The target is an NADP-dependent oxidoreductase domain-containing protein from Flavobacteriaceae.

Target sequence: MIDKLILGTVQLGLDYGINNCSGKPTQEEAFSILNYAYDKGLRKLDTAEAYGNSIEIIGAFHKAYSNKRFRVISKLNPLVDATSMDLRTYVAETLNTLSVNELHAYMFHSYNSLKINPSLFKDFIELKNKGIVKNIGVSVYTNDEIEDIIENFSEFDFIQIPFNLLDNSKKRKDLIVKAKQKNIDTHTRSTFLQGLFFKKDQELQSRLTPLKPYLSKLNSIANRWQIPIEALALQYVLQKTYIENVLIGVETRTQLEANLVICNTYRDVDWTEIDKIDVNELDLLNPANWA

Starting minibinder: GEVFIEVDYVDLVKLLQRLQRAVKEKDLSEGTKKATERAIEKALGHIAMDFDESGGDQVRISESLYQTVLKLGREVLN

Co-folded model of the target and the binder:
Amino acid sequence: MIDKLILGTVQLGLDYGINNCSGKPTQEEAFSILNYAYDKGLRKLDTAEAYGNSIEIIGAFHKAYSNKRFRVISKLNPLVDATSMDLRTYVAETLNTLSVNELHAYMFHSYNSLKINPSLFKDFIELKNKGIVKNIGVSVYTNDEIEDIIENFSEFDFIQIPFNLLDNSKKRKDLIVKAKQKNIDTHTRSTFLQGLFFKKDQELQSRLTPLKPYLSKLNSIANRWQIPIEALALQYVLQKTYIENVLIGVETRTQLEANLVICNTYRDVDWTEIDKIDVNELDLLNPANWA
Amino acid sequence: GEVFIEVDYVDLVKLLQRLQRAVKEKDLSEGTKKATERAIEKALGHIAMDFDESGGDQVRISESLYQTVLKLGREVLN
């Protein structure tokens, strides 16, 4: 299960999110997180050119701990001017900063970034063919976007999509399976949906009130199977055979430690109970609509 | 607290790209150049966080940061 995990690193380079009360960690704090992750068997990091100095911090880690090399996934800066850049030179600079010989993967950071710069898709394929990056991918959101990737961009090795207790198999499985038939793997994000699954009723924004019946059902399932809601959320995604990698983000070493403990704890849950949850309020699964 | 607004993704990217070019091509004061570079970096971080947390054609960005980007656009691109 831990070999499916990818550690997100946006919080290393930016003052991440409206929920981040801790601020950006010091380099010493970042190294503590990365060392702990590596020692526990995590081998993949997710970063991006747009994550402030996250790439530099990872590179500093690789230089300071030369026997601990992560496999790094990076993402193209959405502000690049495709008409005036050499993507190979751009990625070579990232490799030098990271102190690695190749990227595990390189991604378009979003569907919109791909559609603005579709000519760069050929350059991504070339980077892969030359062995500079092992895999090429794109982060997308809607099922229509997934379908477009399957039909028109099938040389991608993977897509990254939201997948969790509420944005679940009921909504996503058919297209994940279709993508896999085209040799397009699925990586997931938003396992905890910005902590929604942990909110008490009084903490829930009034906009999200229609989600209460679903959240109540999730807590009922967790209680019946004697599993913490955090473990239900993470294990649901990890146990899917059609999901190759699961992105997790943490702000502290303590949060990472908790996630790694639950990653290795098995529970005999009937996961079809989660698969059957059919959220009708699809807008509310997108955090962009929560304000 | 900080107020967030939604801005069209394509419009924001195009504006930031124009500012990036101007920083490299125009004879700006060091103060203006640094302020513009910092604003671009912060806005890029908001774009990246929005990609990671949600989806759609809009980007959530701090209103105060967006107003700074617009002000710099008027100063630098004109």
């Amino acid at each position: 299960m831990i070999d499916k995990l990818i550690l997100g690193t946006v919080q290393l380079g930016l003052d991440y999110g409206i929920n981040n009360c801790s601020g950006k960690p010091t380099q010493e704090e970042a190294f503590s997180i990365l060392n702990y992750a590596y020692d526990k068997g995590l081998r993949k990091l997710d970063t991006a050119e747009a994550y402030g100095n996250s790439i530099e911090i990872i590179g500093a880690f690789h230089k300071a701990y030369s026997n601990k090399r992560f496999r790094v996934i990076s993402k193209l800066n959405p502000l690049v001017d495709a008409t005036s850049m050499d993507l190979r030179t751009y990625v070579a600079e990232t490799l030098n900063t990271l102190s690695v010989n190749e990227l595990h993967a390189y991604m378009f950071h979003s569907y919109n970034s791909l559609k603005i710069n579709p000519s760069l898709f050929k350059d991504f394929i070339e980077l892969k063919n030359k062995g500079i990056v092992k895999n090429i991918g794109v982060s997308v959101y809607t099922n229509d976007e997934i379908e477009d990737i399957i039909e028109n961009f099938s040389e991608f090795d993977f897509i990254q999509i939201p997948f969790n207790l509420l944005d679940n198999s009921k909504k996503r499985k058919d297209l994940i399976v279709k993508a896999k038939q085209k040799n397009i793997d699925t990586h997931t994000r938003s396992t905890f949906l910005q902590g929604l699954f942990f909110k008490k009723d009084q903490e829930l924004q009034s906009r999200l009130t229609p989600l209460k019946p679903y959240l109540s059902k999730l807590n009922s399932i967790a209680n019946r199977w004697q599993i913490p809601i955090e473990a239900l959320a993470l294990q649901y995604v990890l146990q899917k055979t059609y999901i190759e990698n699961v992105l997790i983000g943490v702000e502290t070493r303590t949060q990472l430690e908790a996630n790694l403990v639950i990653c290795n704890t098995y529970r005999d849950v009937d996961w079809t109970e989660i698969d059957k949850i059919d959220v009708n309020e699809l807008d509310l699964l997108n955090p962009a609509n929560w304000a | 607290g900080e107020v967030f607004i939604e801005v069209d993704y394509v419009d924001l990217v195009k504006l930031l790209q124009r500012l990036q070019r101007a920083v490299k091509e125009k004879d700006l004061s060091e103060g203006t150049k640094k302020a513009t570079e910092r604003a671009i970096e912060k806005a890029l971080g908001h774009i990246a966080m929005d990609f990671d947390e949600s989806g759609g054609d809009q980007v959530r960005i701090s209103e105060s940061l967006y107003q700074t980007v617009l002000k710099l656009g008027r100063e630098v691109l004109n």

All structures and binding effects here are computed rather than measured.

Here's what Met49Ile + Glu53Leu does to this binder: it raises predicted affinity. Ile49 keeps the methionine's contacts with target Leu14 and Tyr16. Leu53 still meets target Gln194, but also reaches Pro287 and Ala288 and hydrogen-bonds through its backbone to Arg189. That patch may prefer a nonpolar side chain, though neither mutation is tested alone. Both carry forward into the running best.

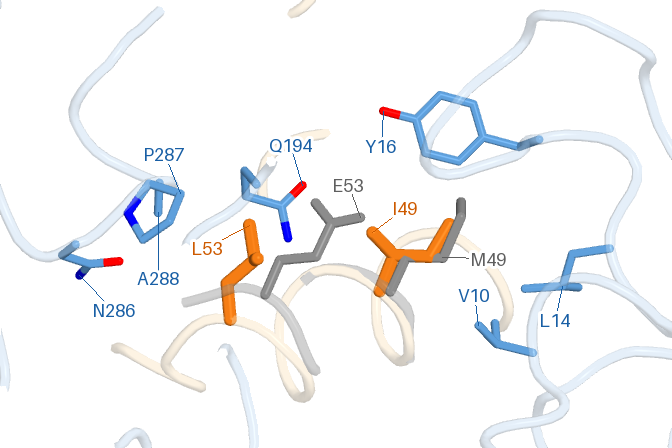
Met49Ile + Glu53Leu, with old side chains in gray, new ones in orange, and target residues including Leu14, Tyr16, Gln194 and Pro287 in blue. The close-ups each come from a single predicted structure, whose polar contacts are dashed; the text goes by what most predictions agree on, which may be fewer bonds.

Assuming the binder acquires His46Tyr + Phe51Val, the complex is predicted to be more stable. Tyr46 lies against target Tyr16, as the histidine did, while the smaller Val51 keeps target His109 and Ser110 but lets go of Pro78. Binder Leu53 also loses its Arg189 and Ala288 contacts, so the interface doesn't explain the gain. Both mutations stay.

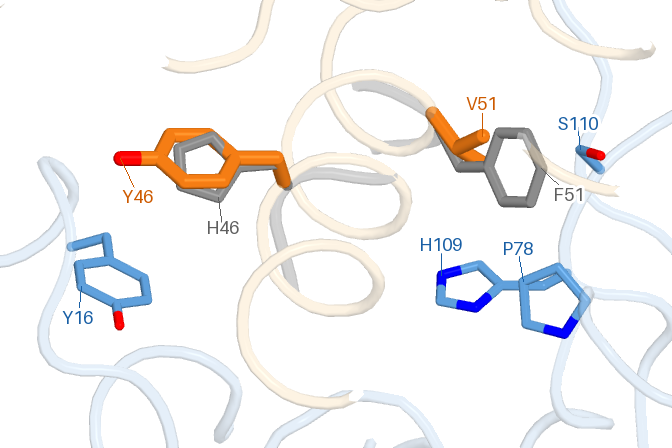
His46Tyr + Phe51Val beside target Tyr16, Pro78, His109 and Ser110.

According to the structural model, Leu44Tyr + Ala48Asp sharply decreases binding. In the running best, Leu44 nestles among target Ala50, Asn77, Pro78 and Leu79, and Ala48 sits against target Ala50 and Tyr51. The mutant can't be placed reliably, so crowding or a buried charge is only a guess at the cause.

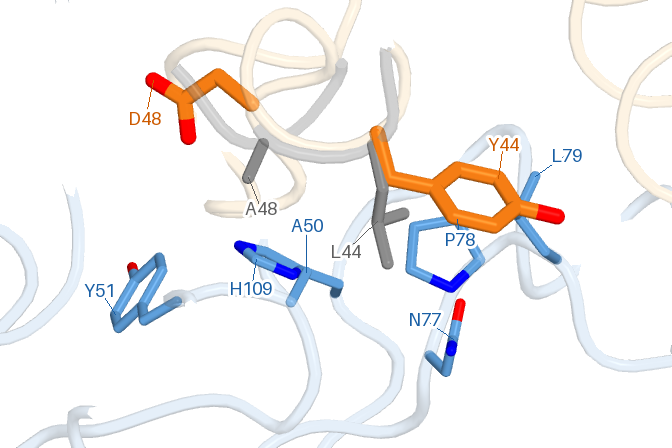
Leu44Tyr + Ala48Asp laid onto the earlier design's pose, near target Ala50, Tyr51, Pro78 and Leu79.

Once Leu16Met + Ala48Val + Arg60Trp is introduced, the design becomes a weaker binder in the model. Met16 keeps target Leu79, Val48 adds target Pro78 and His109, and Trp60 hydrogen-bonds to the backbone of target Ala288. Binder Leu44, however, loses target Asn77, hinting that extra bulk at 48 nudges the second helix out of place.

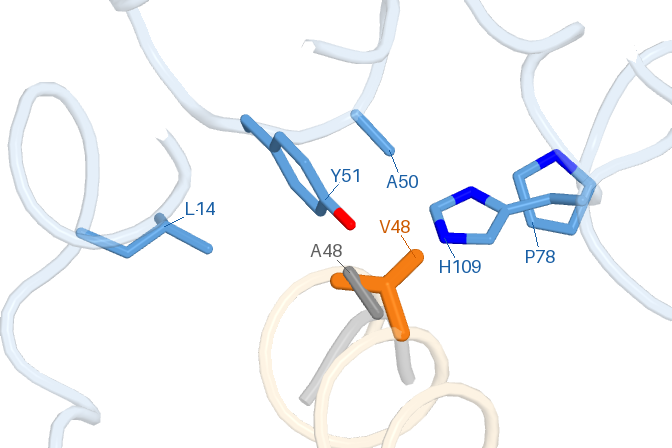
Ala48Val among target Ala50, Tyr51, Pro78 and His109.

Next comes Lys42Ile + Leu44Phe + Ile47Leu, predicted to bind far more weakly than the running best. Phe44 has the same target neighbors as the leucine, and binder positions 42 and 47 remain peripheral. Binder Gln20 loses a hydrogen bond to the backbone of target Leu79, but others form elsewhere, leaving the size of the drop unexplained.

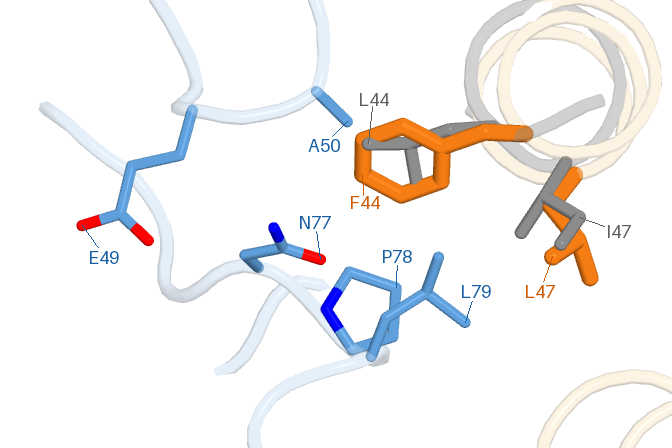
Leu44Phe + Ile47Leu facing target Ala50, Asn77, Pro78 and Leu79.

The Leu44His + Asp52Thr + Leu53Val mutant's affinity is expected to sink far below the running best. It replaces both the well-seated Leu44 and the aspartate that hydrogen-bonds to target Tyr51 and His109, while shortening the side chain beside target Gln194 and Pro287. No dependable bound structure emerges to show which change matters.

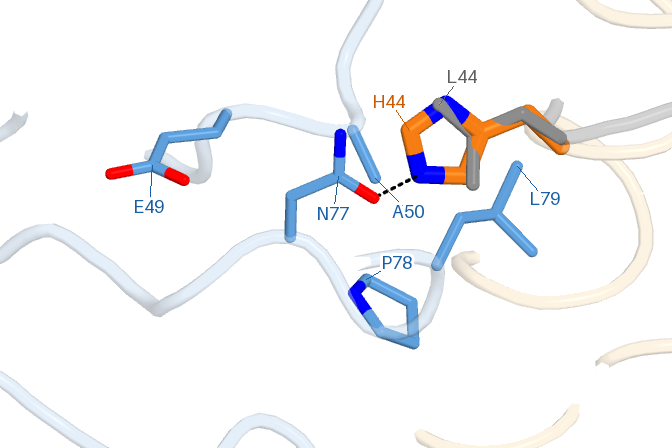
Leu44His with target Ala50, Asn77, Pro78 and Leu79.

Here's what Gln17Lys + Val51Asp does: it leaves predicted affinity about the same. Lys17 keeps the glutamine's hydrogen bond to the backbone of target Val80 but drops the bond to Leu79. Asp51 retains the valine's contacts and adds a hydrogen bond to target Ser110. Gains and losses may cancel, and neither mutation is kept.

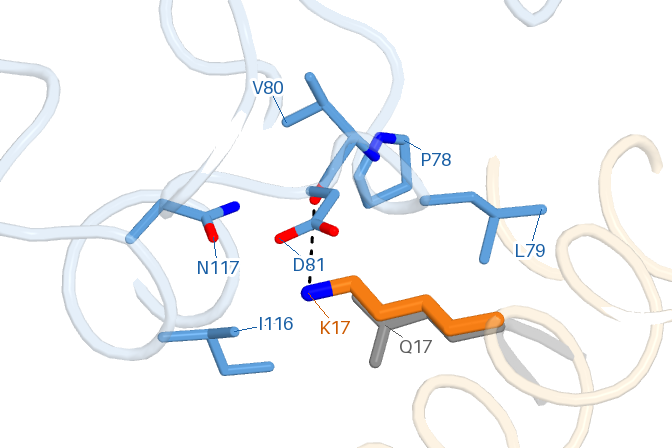
Gln17Lys alongside target Leu79, Val80 and Asp81.

If the binder acquires Tyr9Asn + Gly45Met, the modelled complex is less stable. Tyr9, on the first helix, rests on target Asn112 and Ile116, whereas the shorter asparagine only grazes Asn112. Met45 gains a hold on target Leu14, but that may not make up for the missing ring.

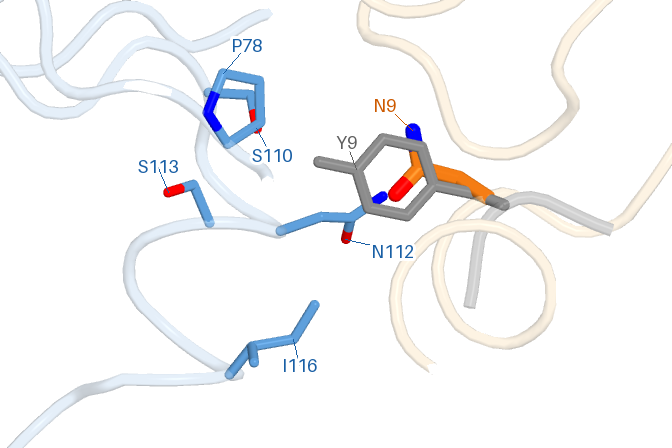
Tyr9Asn opposite target Asn112, Ser113 and Ile116.

According to the model, Val13Leu + Ile40Leu greatly decreases binding. Leu13 reaches target Pro78 as well as Leu79, while Leu40 gives up the isoleucine's faint contact with Leu79. Binder Tyr9 comes away from target Ile116, suggesting that a larger residue at 13 disturbs the seating of the first helix.

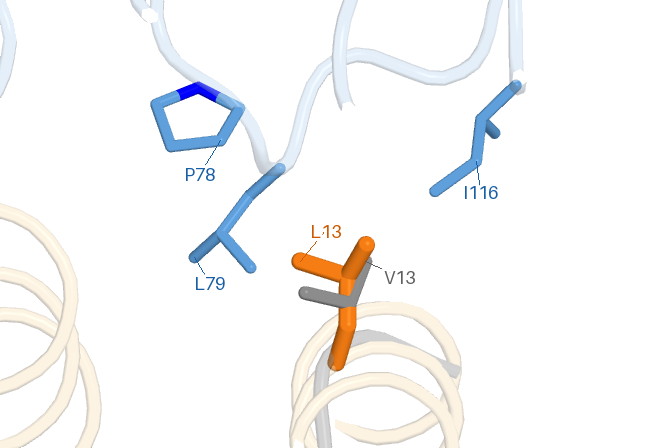
Val13Leu near target Pro78, Leu79 and Ile116.

With Tyr9Asp + Gln17Phe + Ile47Leu introduced, the design is predicted to be a much weaker binder. Phe17 leans on target Asp81, but its ring cannot replace the glutamine's hydrogen bonds to the backbone of Leu79 and Val80. Asp9 loses most of the tyrosine's packing. Those losses plausibly outweigh Leu47's firmer contact with target Pro78.

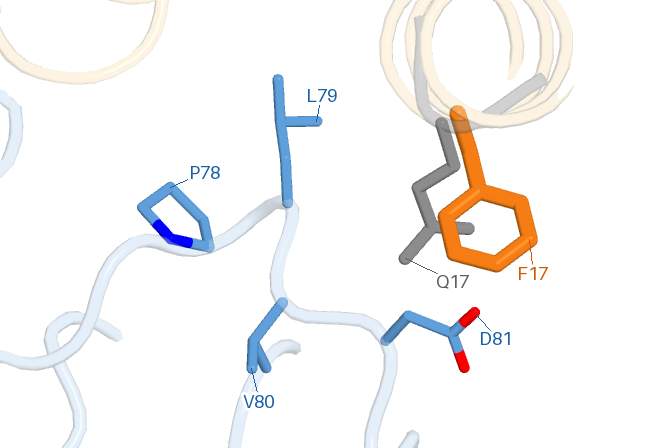
Gln17Phe beside target Pro78, Leu79, Val80 and Asp81.

Next is Tyr46Ile + Ala48Phe, computed to bind far more weakly than the running best. It removes the ring that lay against target Tyr16 and puts a large one where alanine faced target Ala50 and Tyr51. Crowding would fit the other mutants at 48, but this one's placement is too uncertain to tell.

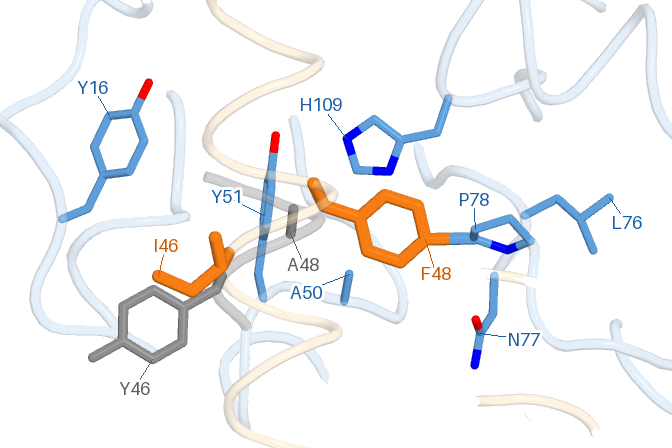
Tyr46Ile + Ala48Phe with target Tyr16, Ala50, Tyr51 and His109.

The predicted affinity of Leu44Trp + Leu53Phe + Ser54Leu falls far below the running best. All three side chains grow, and the model finds no convincing way to seat the binder. Like the other rings tried at 44, tryptophan may fit poorly between target Ala50 and the Asn77 to Leu79 loop.

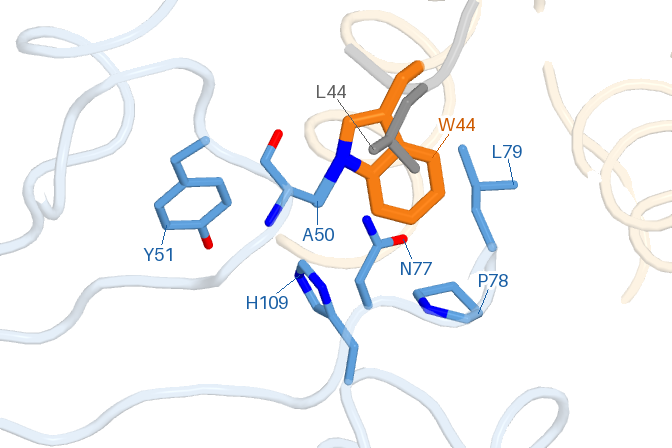
Leu44Trp among target Ala50, Asn77, Pro78 and Leu79.

Here's what Lys42Asp + Gly56Thr + Arg60Ile does: it keeps computed affinity roughly unchanged. Thr56 preserves the glycine's hydrogen bond to target Asn112, which uses the binder's backbone and needs no particular side chain. Binder positions 42 and 60 make little contact before or after. Despite some new contacts at binder positions 53 and 54, the running best stands.

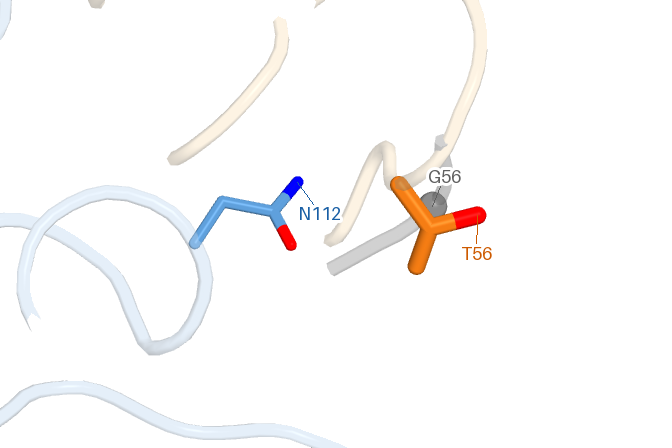
Gly56Thr next to target Asn112.

Assuming the binder picks up Tyr9Arg + Ser54Tyr, the complex is expected to be much less stable. Arg9 abandons target Asn112 and Ile116 and finds no lasting partner. Tyr54 settles on target Pro287 and Ala288, but nearby binder Gly56 loses its bond to Asn112, and binder Gln20 and Leu44 also shed contacts. Lost packing and a displaced loop could both contribute.

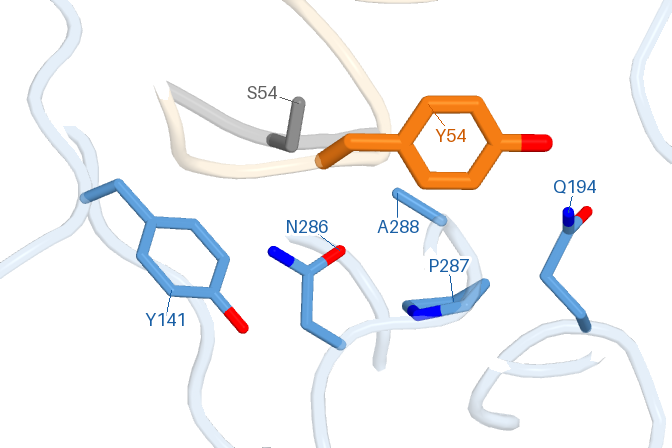
Ser54Tyr near target Tyr141, Asn286, Pro287 and Ala288.

In the structural model, Val13Tyr + Lys42Tyr decreases binding steeply. Tyr13 adds packing and a hydrogen bond to the backbone of target Pro78, while Tyr42 makes no lasting contact. Meanwhile binder Tyr9 loses target Asn112 and Ile116, and binder Gln17 stops pressing against target Leu79. Again, bulk at 13 seems to come at its neighbors' expense.

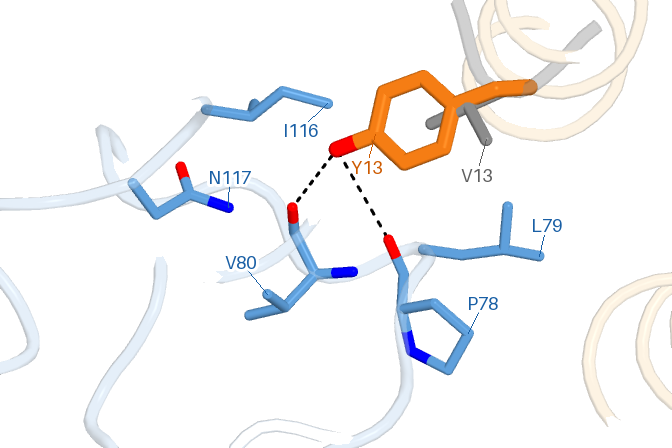
Val13Tyr facing target Pro78, Leu79 and Ile116.

Once Tyr46Phe + Asp52Thr is introduced, predicted binding becomes far weaker. Thr52 keeps the backbone hydrogen bond to target Arg189 but loses those to Tyr51 and His109, which a carboxylate is well suited to accept. Phe46 also slips off target Tyr16, so the drop can't be assigned to position 52 alone.

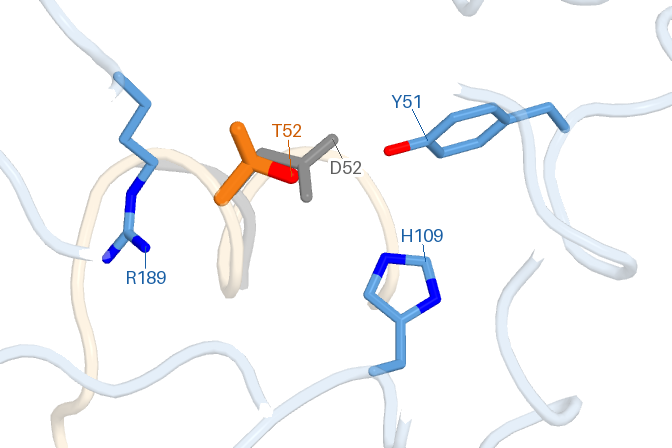
Asp52Thr with target Tyr51, His109 and Arg189.

Next comes Gly45Gln + Ser54Gly + Gly55Ala, predicted to bind more strongly than the running best. Where glycine hardly reached the target, Gln45 lies along Leu14, Asp15 and Ile18 and hydrogen-bonds to the backbone of Asp15. Gly54 trades the serine's glancing contacts for a backbone hydrogen bond to target Asn286, while Ala55 only brushes the surface. The new contacts probably help, and all three mutations are kept.

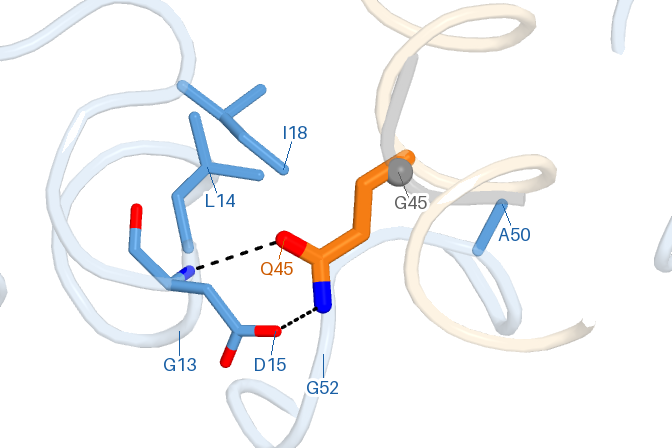
Gly45Gln alongside target Leu14, Asp15 and Ile18.

That mutant is the best design overall, with far better predicted binding than the start. It carries Gly45Gln + His46Tyr + Met49Ile + Phe51Val + Glu53Leu + Ser54Gly + Gly55Ala.

Final sequence: GEVFIEVDYVDLVKLLQRLQRAVKEKDLSEGTKKATERAIEKALQYIAIDVDLGAGDQVRISESLYQTVLKLGREVLN

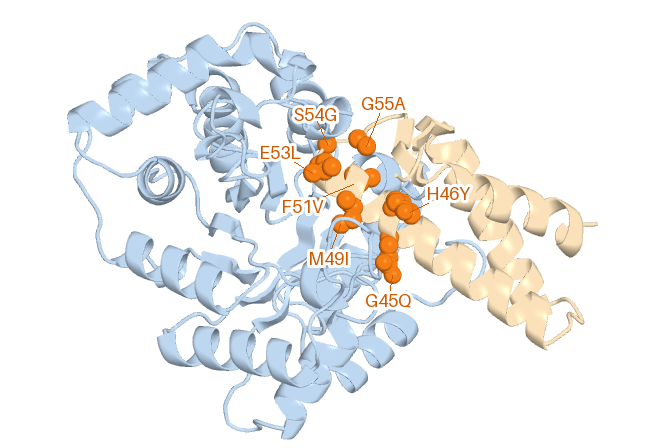
The final complex, with the target in pale blue, the binder in pale orange, and side chains that differ from the start as orange spheres.

Since every mutant combines changes, what this target wants at any one position is an inference. On the binder's second helix, the predictions favor leucine at 44 against the target's Asn77 to Leu79 loop, a small alanine at 48, and aspartate at 52 to bond with target Tyr51 and His109. Around that core, they favor Gln45, Tyr46 and Ile49 along the target's Leu14 to Asn19 stretch, and nonpolar Leu53 by target Pro287. Position 51 does not appear to need a ring.

On the first helix, the predictions favor Tyr9 covering target Asn112 and Ile116, a compact Val13 on target Leu79, and a hydrogen-bond donor at 17 for the neighboring target backbone. Binder Arg21 forms a salt bridge with target Asp81 in both the starting and final designs, though its worth is untested.

The predictions disfavor rings at binder position 44, larger residues at 13 and 48, bulk at 54, and giving up Tyr9 or Asp52. A bigger side chain often gains contacts of its own while the design gets worse, so check what its neighbors lose.